User: The target is a DUF3846 domain-containing protein from Streptomyces, possibly just one domain of it, and the binder is an antibody Fv.

Target: MPPITIASSDDHRFALIIQPTGAFRLLAWLPVSTPHHALCCDTARPVDLTTTLTLWIDQDAAAYGEKPNRAAHGLIQLYRPAPLPYVGNVVLTGTPDSDGTAAGLSRPQALALIDLYLDTATVGLMPRPRS

Starting Fv: VH: EVQLVQSGAEVKKPGESLKISCKGSGYNVLFYEIGWVRQMPGKGLEWMGMIIPLNSETYYSEKFKVQVTISADKSISTAYLQWSSLKASDTAMYYCARLVKPNTEDGMYWGQGTLVTVSS VL: DIVMTQTPLSLSVTPGQPASISCRSSQSLVNYQGYNRLHWYLQKPGQSPQLLIYEASNRASGVPDRFSGSGSGTDFTLKISRVEAEDVGVYYCMQFLTKAPTFGQGTKVEIK

A model of the two together, with the target as the first chain:
Amino acid sequence: MPPITIASSDDHRFALIIQPTGAFRLLAWLPVSTPHHALCCDTARPVDLTTTLTLWIDQDAAAYGEKPNRAAHGLIQLYRPAPLPYVGNVVLTGTPDSDGTAAGLSRPQALALIDLYLDTATVGLMPRPRS
Amino acid sequence: EVQLVQSGAEVKKPGESLKISCKGSGYNVLFYEIGWVRQMPGKGLEWMGMIIPLNSETYYSEKFKVQVTISADKSISTAYLQWSSLKASDTAMYYCARLVKPNTEDGMYWGQGTLVTVSS
Amino acid sequence: DIVMTQTPLSLSVTPGQPASISCRSSQSLVNYQGYNRLHWYLQKPGQSPQLLIYEASNRASGVPDRFSGSGSGTDFTLKISRVEAEDVGVYYCMQFLTKAPTFGQGTKVEIK
Repeated sequence: MPPITIASSDDHRFALIIQPTGAFRLLAWLPVSTPHHALCCDTARPVDLTTTLTLWIDQDAAAYGEKPNRAAHGLIQLYRPAPLPYVGNVVLTGTPDSDGTAAGLSRPQALALIDLYLDTATVGLMPRPRS
Repeated sequence: EVQLVQSGAEVKKPGESLKISCKGSGYNVLFYEIGWVRQMPGKGLEWMGMIIPLNSETYYSEKFKVQVTISADKSISTAYLQWSSLKASDTAMYYCARLVKPNTEDGMYWGQGTLVTVSS
Repeated sequence: DIVMTQTPLSLSVTPGQPASISCRSSQSLVNYQGYNRLHWYLQKPGQSPQLLIYEASNRASGVPDRFSGSGSGTDFTLKISRVEAEDVGVYYCMQFLTKAPTFGQGTKVEIK
């Protein structure tokens, strides 16, 4: 007698947005969702962090005087070292398909990224020994 | 240096279970996908699947989807490849690999391989 | 799955002579950013594969300049300008356009 395993797949997909202030939010990621709408920009630039994780930034954010996203920098540095933080809001999605459509994060991936972000965001708050 | 160190060679009989390991060091392997590749004797390389150790999410090639289980223990930076019931056709060299960062010169980092021999 | 086809499957080369290996894919390997997701690996006897060329034409760190890659879309070539004894092994092309990479059959390079 085979067991009936109902993969109760929550097919809901997500994106993670992090603001320069450190505030973050999960966005519902629907088939019509796009990174440039989530960033409220004309052109979102992708930066692939892994084979399943892509960062999106506003290509023109620095030209419009947006603030460096130091809050997200710690998380991003774990994947792709960079000398300077990206500017403005950042959005994390799954890696785009072949036509460039940004895929949503699975629920486990989104939750794991939030946990990781919170760990990196709090490192600078711990007291350091004085010498 | 990134290093992937695999468990030692195995000699097994058909029907036995087996779990081989791949331990990563040098970078935080929890942030990168770990893949498994089979090489049958005298044959080429075959992709089996991968795991994202951070959240234990797995992706299998269709050929191997029901044949093996890929898992990880992130507390010891180790990925596993597991059979519940080995067949003689599972005789092969098995490599683990840390997947490349996209759009960079970093290559896929390979373990040294684990030879699995299944014979009666 | 994307099928990768290598030719030739075996190559016997006099030391110092050039070698050329072809790789063809069943579909374009150009990703959404315009990069060719085609890589070349060398597996020396008794060793794990090592990266030679990434994204069709870029030499990996530490790879001698006698190795070069070219091509785009579906047709790719690896060239060795002067084969040396240490170049013996099996050469593989691999696509990583999708989350299910696939390998060519391999080209065994031997010294005559």

What does the site look like?

Advisor: Numbering runs sequentially along each chain, not by an antibody scheme. The target presents a polar run of Thr50, Thr51 and Thr52, a patch around Pro46, Asp48 and Pro96, and a largely hydrophobic helical surface including Leu78, Tyr79, Ala112 and Leu116. All complexes here are modeled, and all outcomes are predictions rather than measurements. Each mutant is built on and compared with the template, the best design so far.

User: Is heavy Glu33→Tyr a stronger binder than the template, or a weaker one?

Advisor: A weaker one, by prediction. In CDR-H1, the glutamate hydrogen-bonds to target Thr50, Thr51 and Thr52, including the backbone of the last two. Tyrosine probably cannot reproduce that network, though the mutant has no reliable pose.

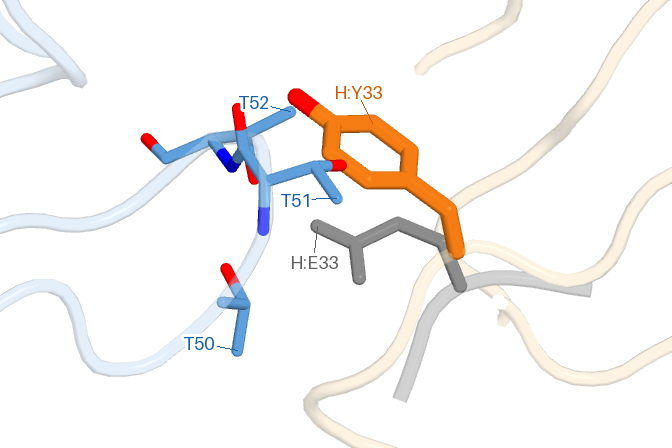
Heavy Glu33→Tyr is laid onto the template's pose by target Thr50, Thr51 and Thr52, with the old side chain gray, the new orange and target residues blue. The close-ups each come from a single predicted structure, whose polar contacts are dashed; the text counts only contacts that most of the models share.

User: Does heavy Ile52→Asp + heavy Leu99→Val sacrifice binding strength?

Advisor: No, predicted strength improves, and this becomes the template. The isoleucine packs against target Thr52 and the leucine against Thr51, while their replacements only graze them. However, heavy Lys101 gains hydrogen bonds to the backbone of target Leu49 and Tyr79, and light Tyr32 gains packing against target Asp48. Smaller side chains may let the loops settle better, but neither substitution can be credited alone.

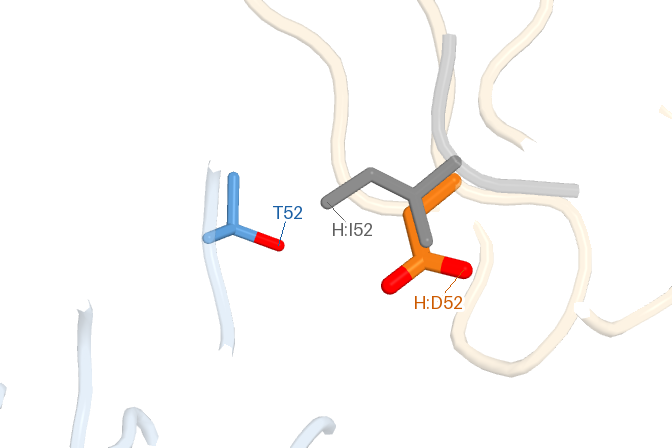
Heavy Ile52→Asp is shown with target Thr52.

User: Is binding impaired by heavy Glu33→Thr?

Advisor: Yes, severely, the prediction says. Threonine just brushes target Thr51, and heavy Lys101 loses its bond to target Leu49. Though polar, threonine is uncharged and probably too short to make the glutamate's hydrogen bonds.

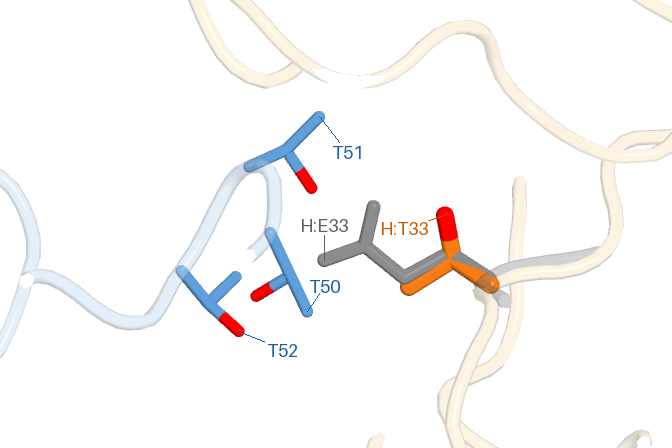
Heavy Glu33→Thr is shown with target Thr50, Thr51 and Thr52.

User: Is binding preserved with heavy Glu105→Arg + light Phe96→Leu?

Advisor: No, predicted binding is reduced. The phenylalanine rests against target Thr51, a contact leucine does not maintain. Heavy position 105, in CDR-H3, has no lasting target contact before or after, but its charge reversal could act indirectly, so the cause is unresolved.

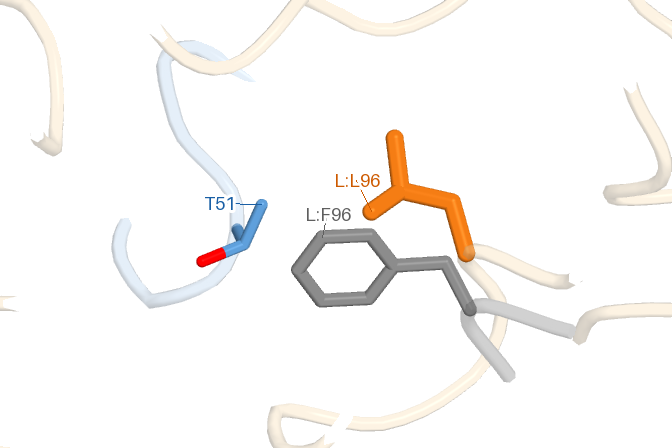
Light Phe96→Leu is shown with target Thr51.

User: Which better describes heavy Glu33→Pro + heavy Asn55→Asp, stronger or weaker?

Advisor: Weaker, as modeled. Proline sits against target Thr50 but offers none of the glutamate's hydrogen bonds, and the pose shifts. Heavy Asp55 keeps the packing against target Pro108 and Gln109 and bonds to Ser106, which heavy Glu57 releases. Other contacts come and go: heavy Asp52 gains a bond to target Thr52, while heavy Lys101 loses one to target Leu49.

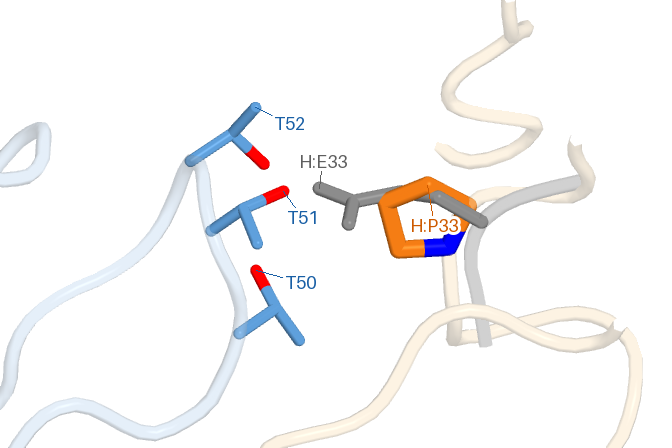
Heavy Glu33→Pro is shown with target Thr50, Thr51 and Thr52.

User: Does heavy Asn103→Gln + light Tyr32→Asn cost binding strength?

Advisor: Yes, computed strength falls. The CDR-L1 tyrosine lies against target Pro46, Asp48, Pro96 and Gly100 and hydrogen-bonds to Asp48, whereas asparagine only skims that patch. Heavy position 103 stays marginal either way. Losing the ring is the likelier cause, despite a new bond from light Lys99 to the backbone of target Thr95.

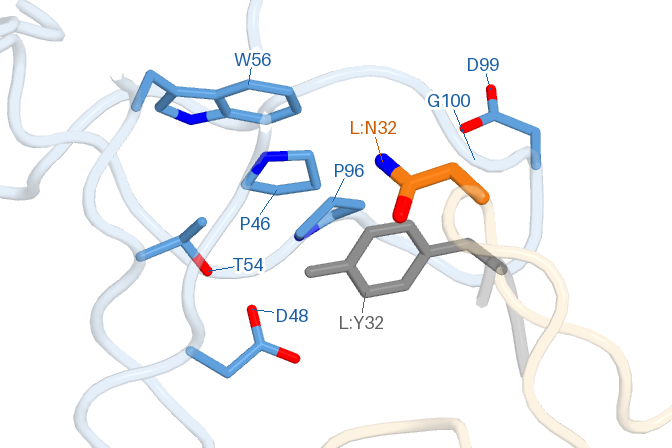
Light Tyr32→Asn is shown with target residues including Pro46, Asp48, Pro96 and Gly100.

User: Is binding impaired by heavy Phe31→Arg + heavy Tyr59→Leu?

Advisor: Yes, it is predicted to be. Arginine keeps the phenylalanine's contacts with target Leu78 and Tyr79 but not Leu116, and leucine scarcely reaches target Thr52, where the tyrosine packs. Heavy Pro102 also loses its packing against target Thr50. Both thinner packing and a charge beside hydrophobic residues could contribute.

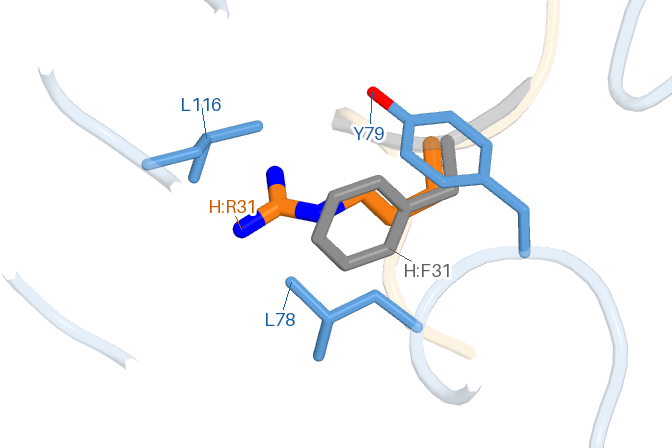
Heavy Phe31→Arg is shown with target Leu78, Tyr79 and Leu116.

User: Is binding preserved in the heavy Glu33→Ser mutant?

Advisor: No, it is expected to drop sharply. There is no dependable pose to inspect, but a short hydroxyl side chain presumably cannot span three target threonines as the carboxylate does.

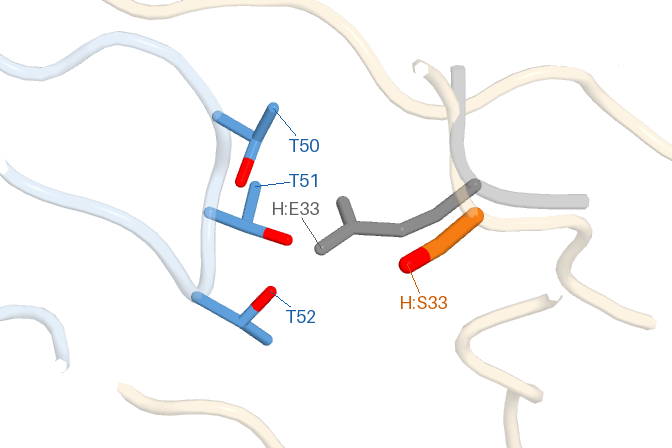
Heavy Glu33→Ser is shown with target Thr50, Thr51 and Thr52.

User: Does heavy Leu54→Phe make a stronger binder or a weaker one?

Advisor: A far weaker one, by prediction. The CDR-H2 leucine nestles against a target helix at Ala112. A rigid ring may not fit there, though the mutant's placement is too uncertain to show this.

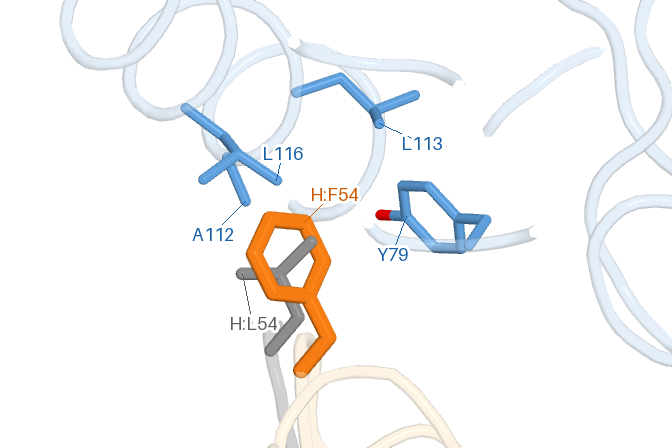
Heavy Leu54→Phe is shown with target Tyr79, Ala112, Leu113 and Leu116.

User: Does heavy Phe31→Ala + heavy Val100→Arg sacrifice strength?

Advisor: No, modeled strength improves, and both carry into the template. Alanine keeps contact with target Tyr79 while giving up Leu78 and Leu116, and arginine, like valine, hardly meets target Thr51. Meanwhile, heavy Asn28 gains a hydrogen bond to the backbone of target Leu78, and heavy Leu54 reaches target Leu113. Removing the ring may make room for these contacts, but the two substitutions are not separated.

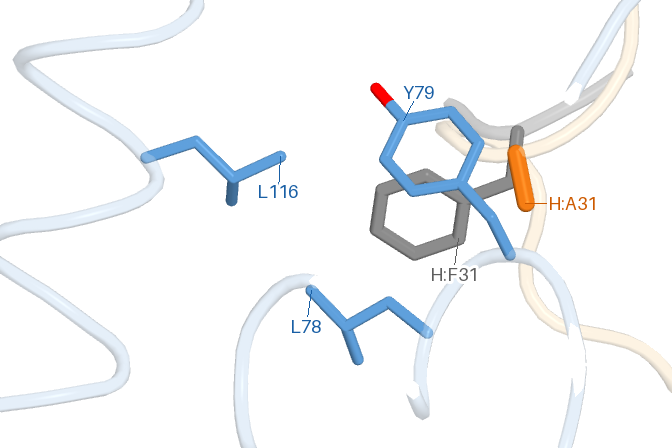
Heavy Phe31→Ala is shown with target Leu78, Tyr79 and Leu116.

User: Is binding impaired by heavy Tyr59→Phe + light Phe96→Trp?

Advisor: Yes, predicted binding suffers. The new rings still pack against target Thr52 and Thr51, respectively, but target Thr50 loses its hydrogen bond with heavy Glu33 and its packing with heavy Pro102. Even conservative aromatic swaps can apparently disturb their neighbors.

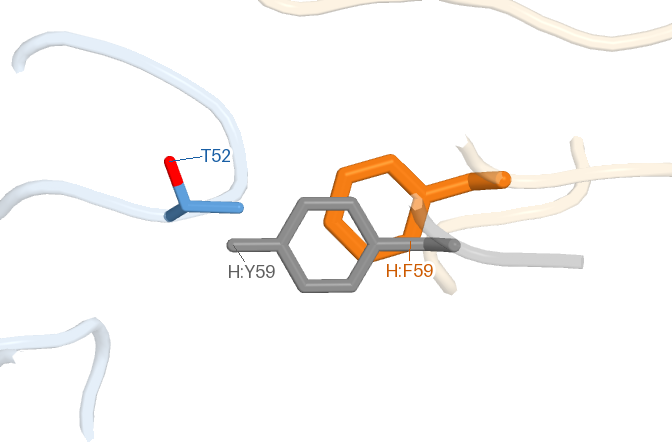
Heavy Tyr59→Phe is shown with target Thr52.

User: Is binding preserved with heavy Asn28→Met + light Tyr32→Lys?

Advisor: No, computed binding is greatly reduced, and no trustworthy pose emerges. The mutant removes both the asparagine that bonds to target Leu78 and the ring covering the target's Asp48 patch. Either loss could matter.

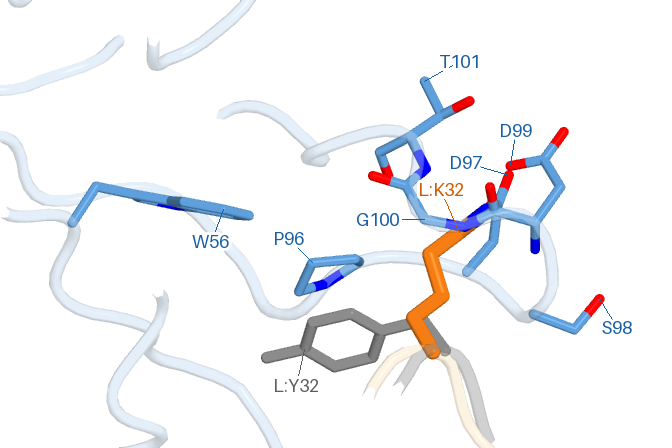
Light Tyr32→Lys is laid onto the template's pose by target residues including Trp56, Pro96, Asp99 and Gly100.

User: Is light Phe96→Thr stronger or weaker than the template?

Advisor: Neither; it is predicted to bind about equally, and the template stays. Threonine lacks the ring's steady contact with target Thr51, so that packing seems dispensable. Its loss alone is therefore a doubtful explanation for the earlier mutant with leucine here.

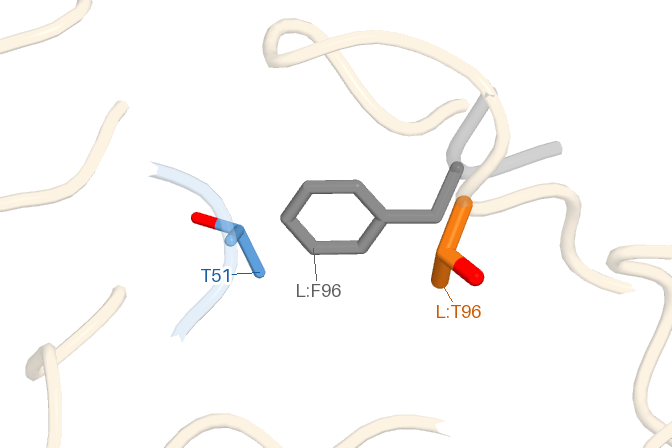
Light Phe96→Thr is shown with target Thr51.

User: Does heavy Arg100→Pro sacrifice binding strength?

Advisor: No, predicted strength rises, and proline joins the template. Both residues merely graze target Thr51, so contacts do not explain the gain. Proline restricts the backbone and might steady CDR-H3.

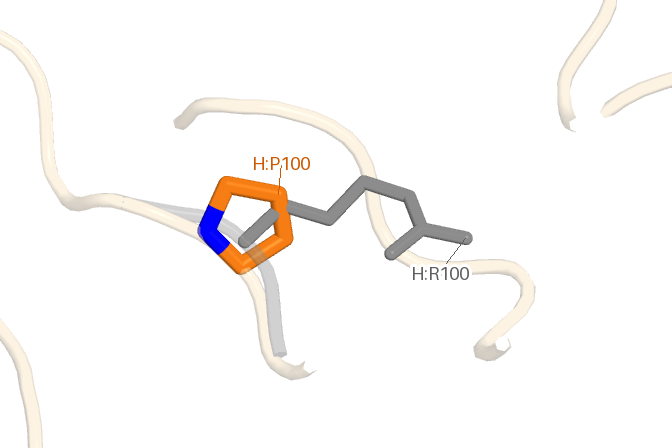
Heavy Arg100→Pro is shown with no target residue close enough to draw.

User: Is binding impaired by heavy Leu54→Val + light Tyr32→Arg?

Advisor: Yes, greatly, as modeled. The leucine now packs against target Ala112, Leu113 and Leu116, a surface the shorter valine hardly reaches. Arginine forms a salt bridge with target Asp48 but retains packing only with Pro96. The charge pair apparently cannot repay the packing lost across both sites.

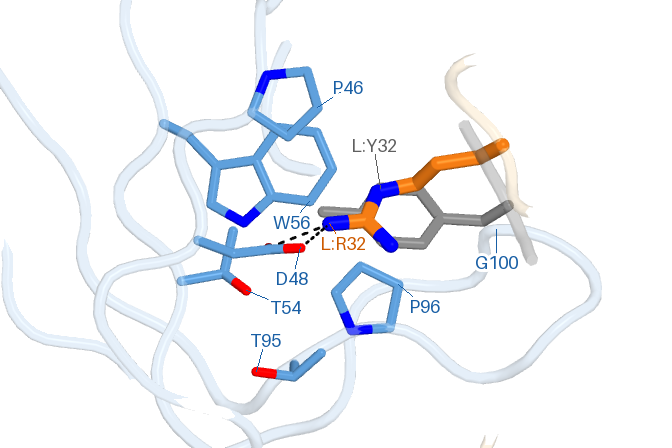
Light Tyr32→Arg is shown with target residues including Pro46, Asp48, Pro96 and Gly100.

User: Is binding preserved with heavy Glu33→Pro alone?

Advisor: No, predicted binding falls steeply. Proline only brushes target Thr50 and Thr51, and heavy Asn55 loses target Pro108. New contacts from heavy Glu57 to target His12 and heavy Val99 to target Thr51 seem unable to replace the glutamate's hydrogen bonds.

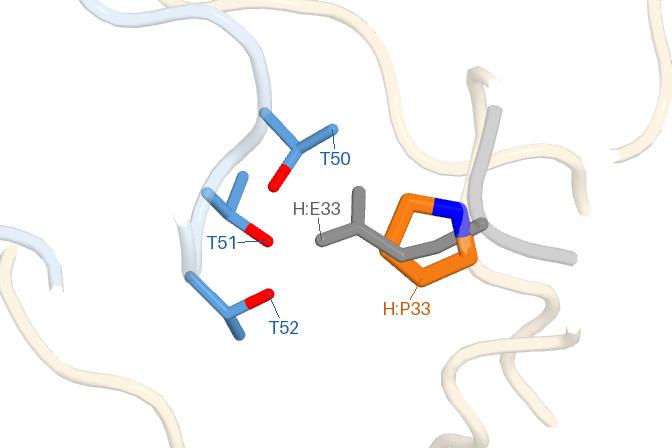
Heavy Glu33→Pro is shown with target Thr50, Thr51 and Thr52.

User: Which design is best overall, and what does this target want?

Advisor: The best carries heavy Phe31→Ala + Ile52→Asp + Leu99→Val + Val100→Pro, with the light chain unchanged. It is predicted to bind far better than the start, with a confidently modeled interface.

Final Fv: VH: EVQLVQSGAEVKKPGESLKISCKGSGYNVLAYEIGWVRQMPGKGLEWMGMIDPLNSETYYSEKFKVQVTISADKSISTAYLQWSSLKASDTAMYYCARVPKPNTEDGMYWGQGTLVTVSS VL: DIVMTQTPLSLSVTPGQPASISCRSSQSLVNYQGYNRLHWYLQKPGQSPQLLIYEASNRASGVPDRFSGSGSGTDFTLKISRVEAEDVGVYYCMQFLTKAPTFGQGTKVEIK

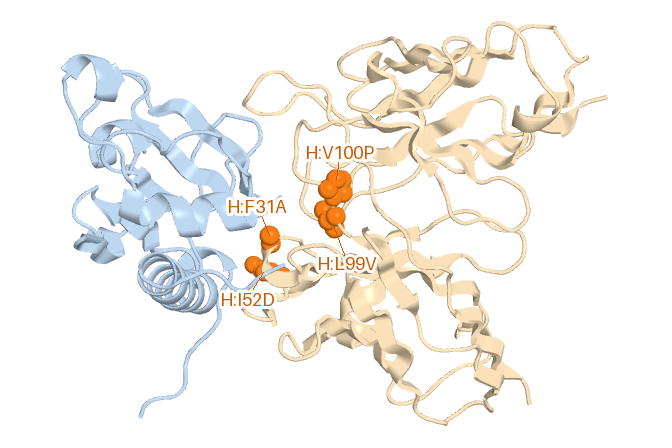
The final complex shows the target in pale blue and the binder in pale orange, with side chains that differ from the start as orange spheres.

The predictions most clearly favor glutamate at heavy 33, with the reach and hydrogen-bond acceptors to engage the target's three threonines. They also favor leucine at heavy 54 against the hydrophobic helix and, judging only from paired substitutions, tyrosine at light 32 over the target's Asp48 patch. Heavy Asn28 and Lys101 add hydrogen bonds to the target backbone, while heavy Tyr59 and Pro102 pack along the threonines.

Around these, the favored combination is compact: alanine at heavy 31, aspartate at 52, valine at 99 and proline at 100, though only proline is assessed on its own. Light 96 tolerates threonine. The predictions argue against tyrosine, threonine, serine or proline at heavy 33 and phenylalanine at heavy 54, and, less directly, against shortening that leucine or trading the light Tyr32 ring for a small polar or positively charged side chain.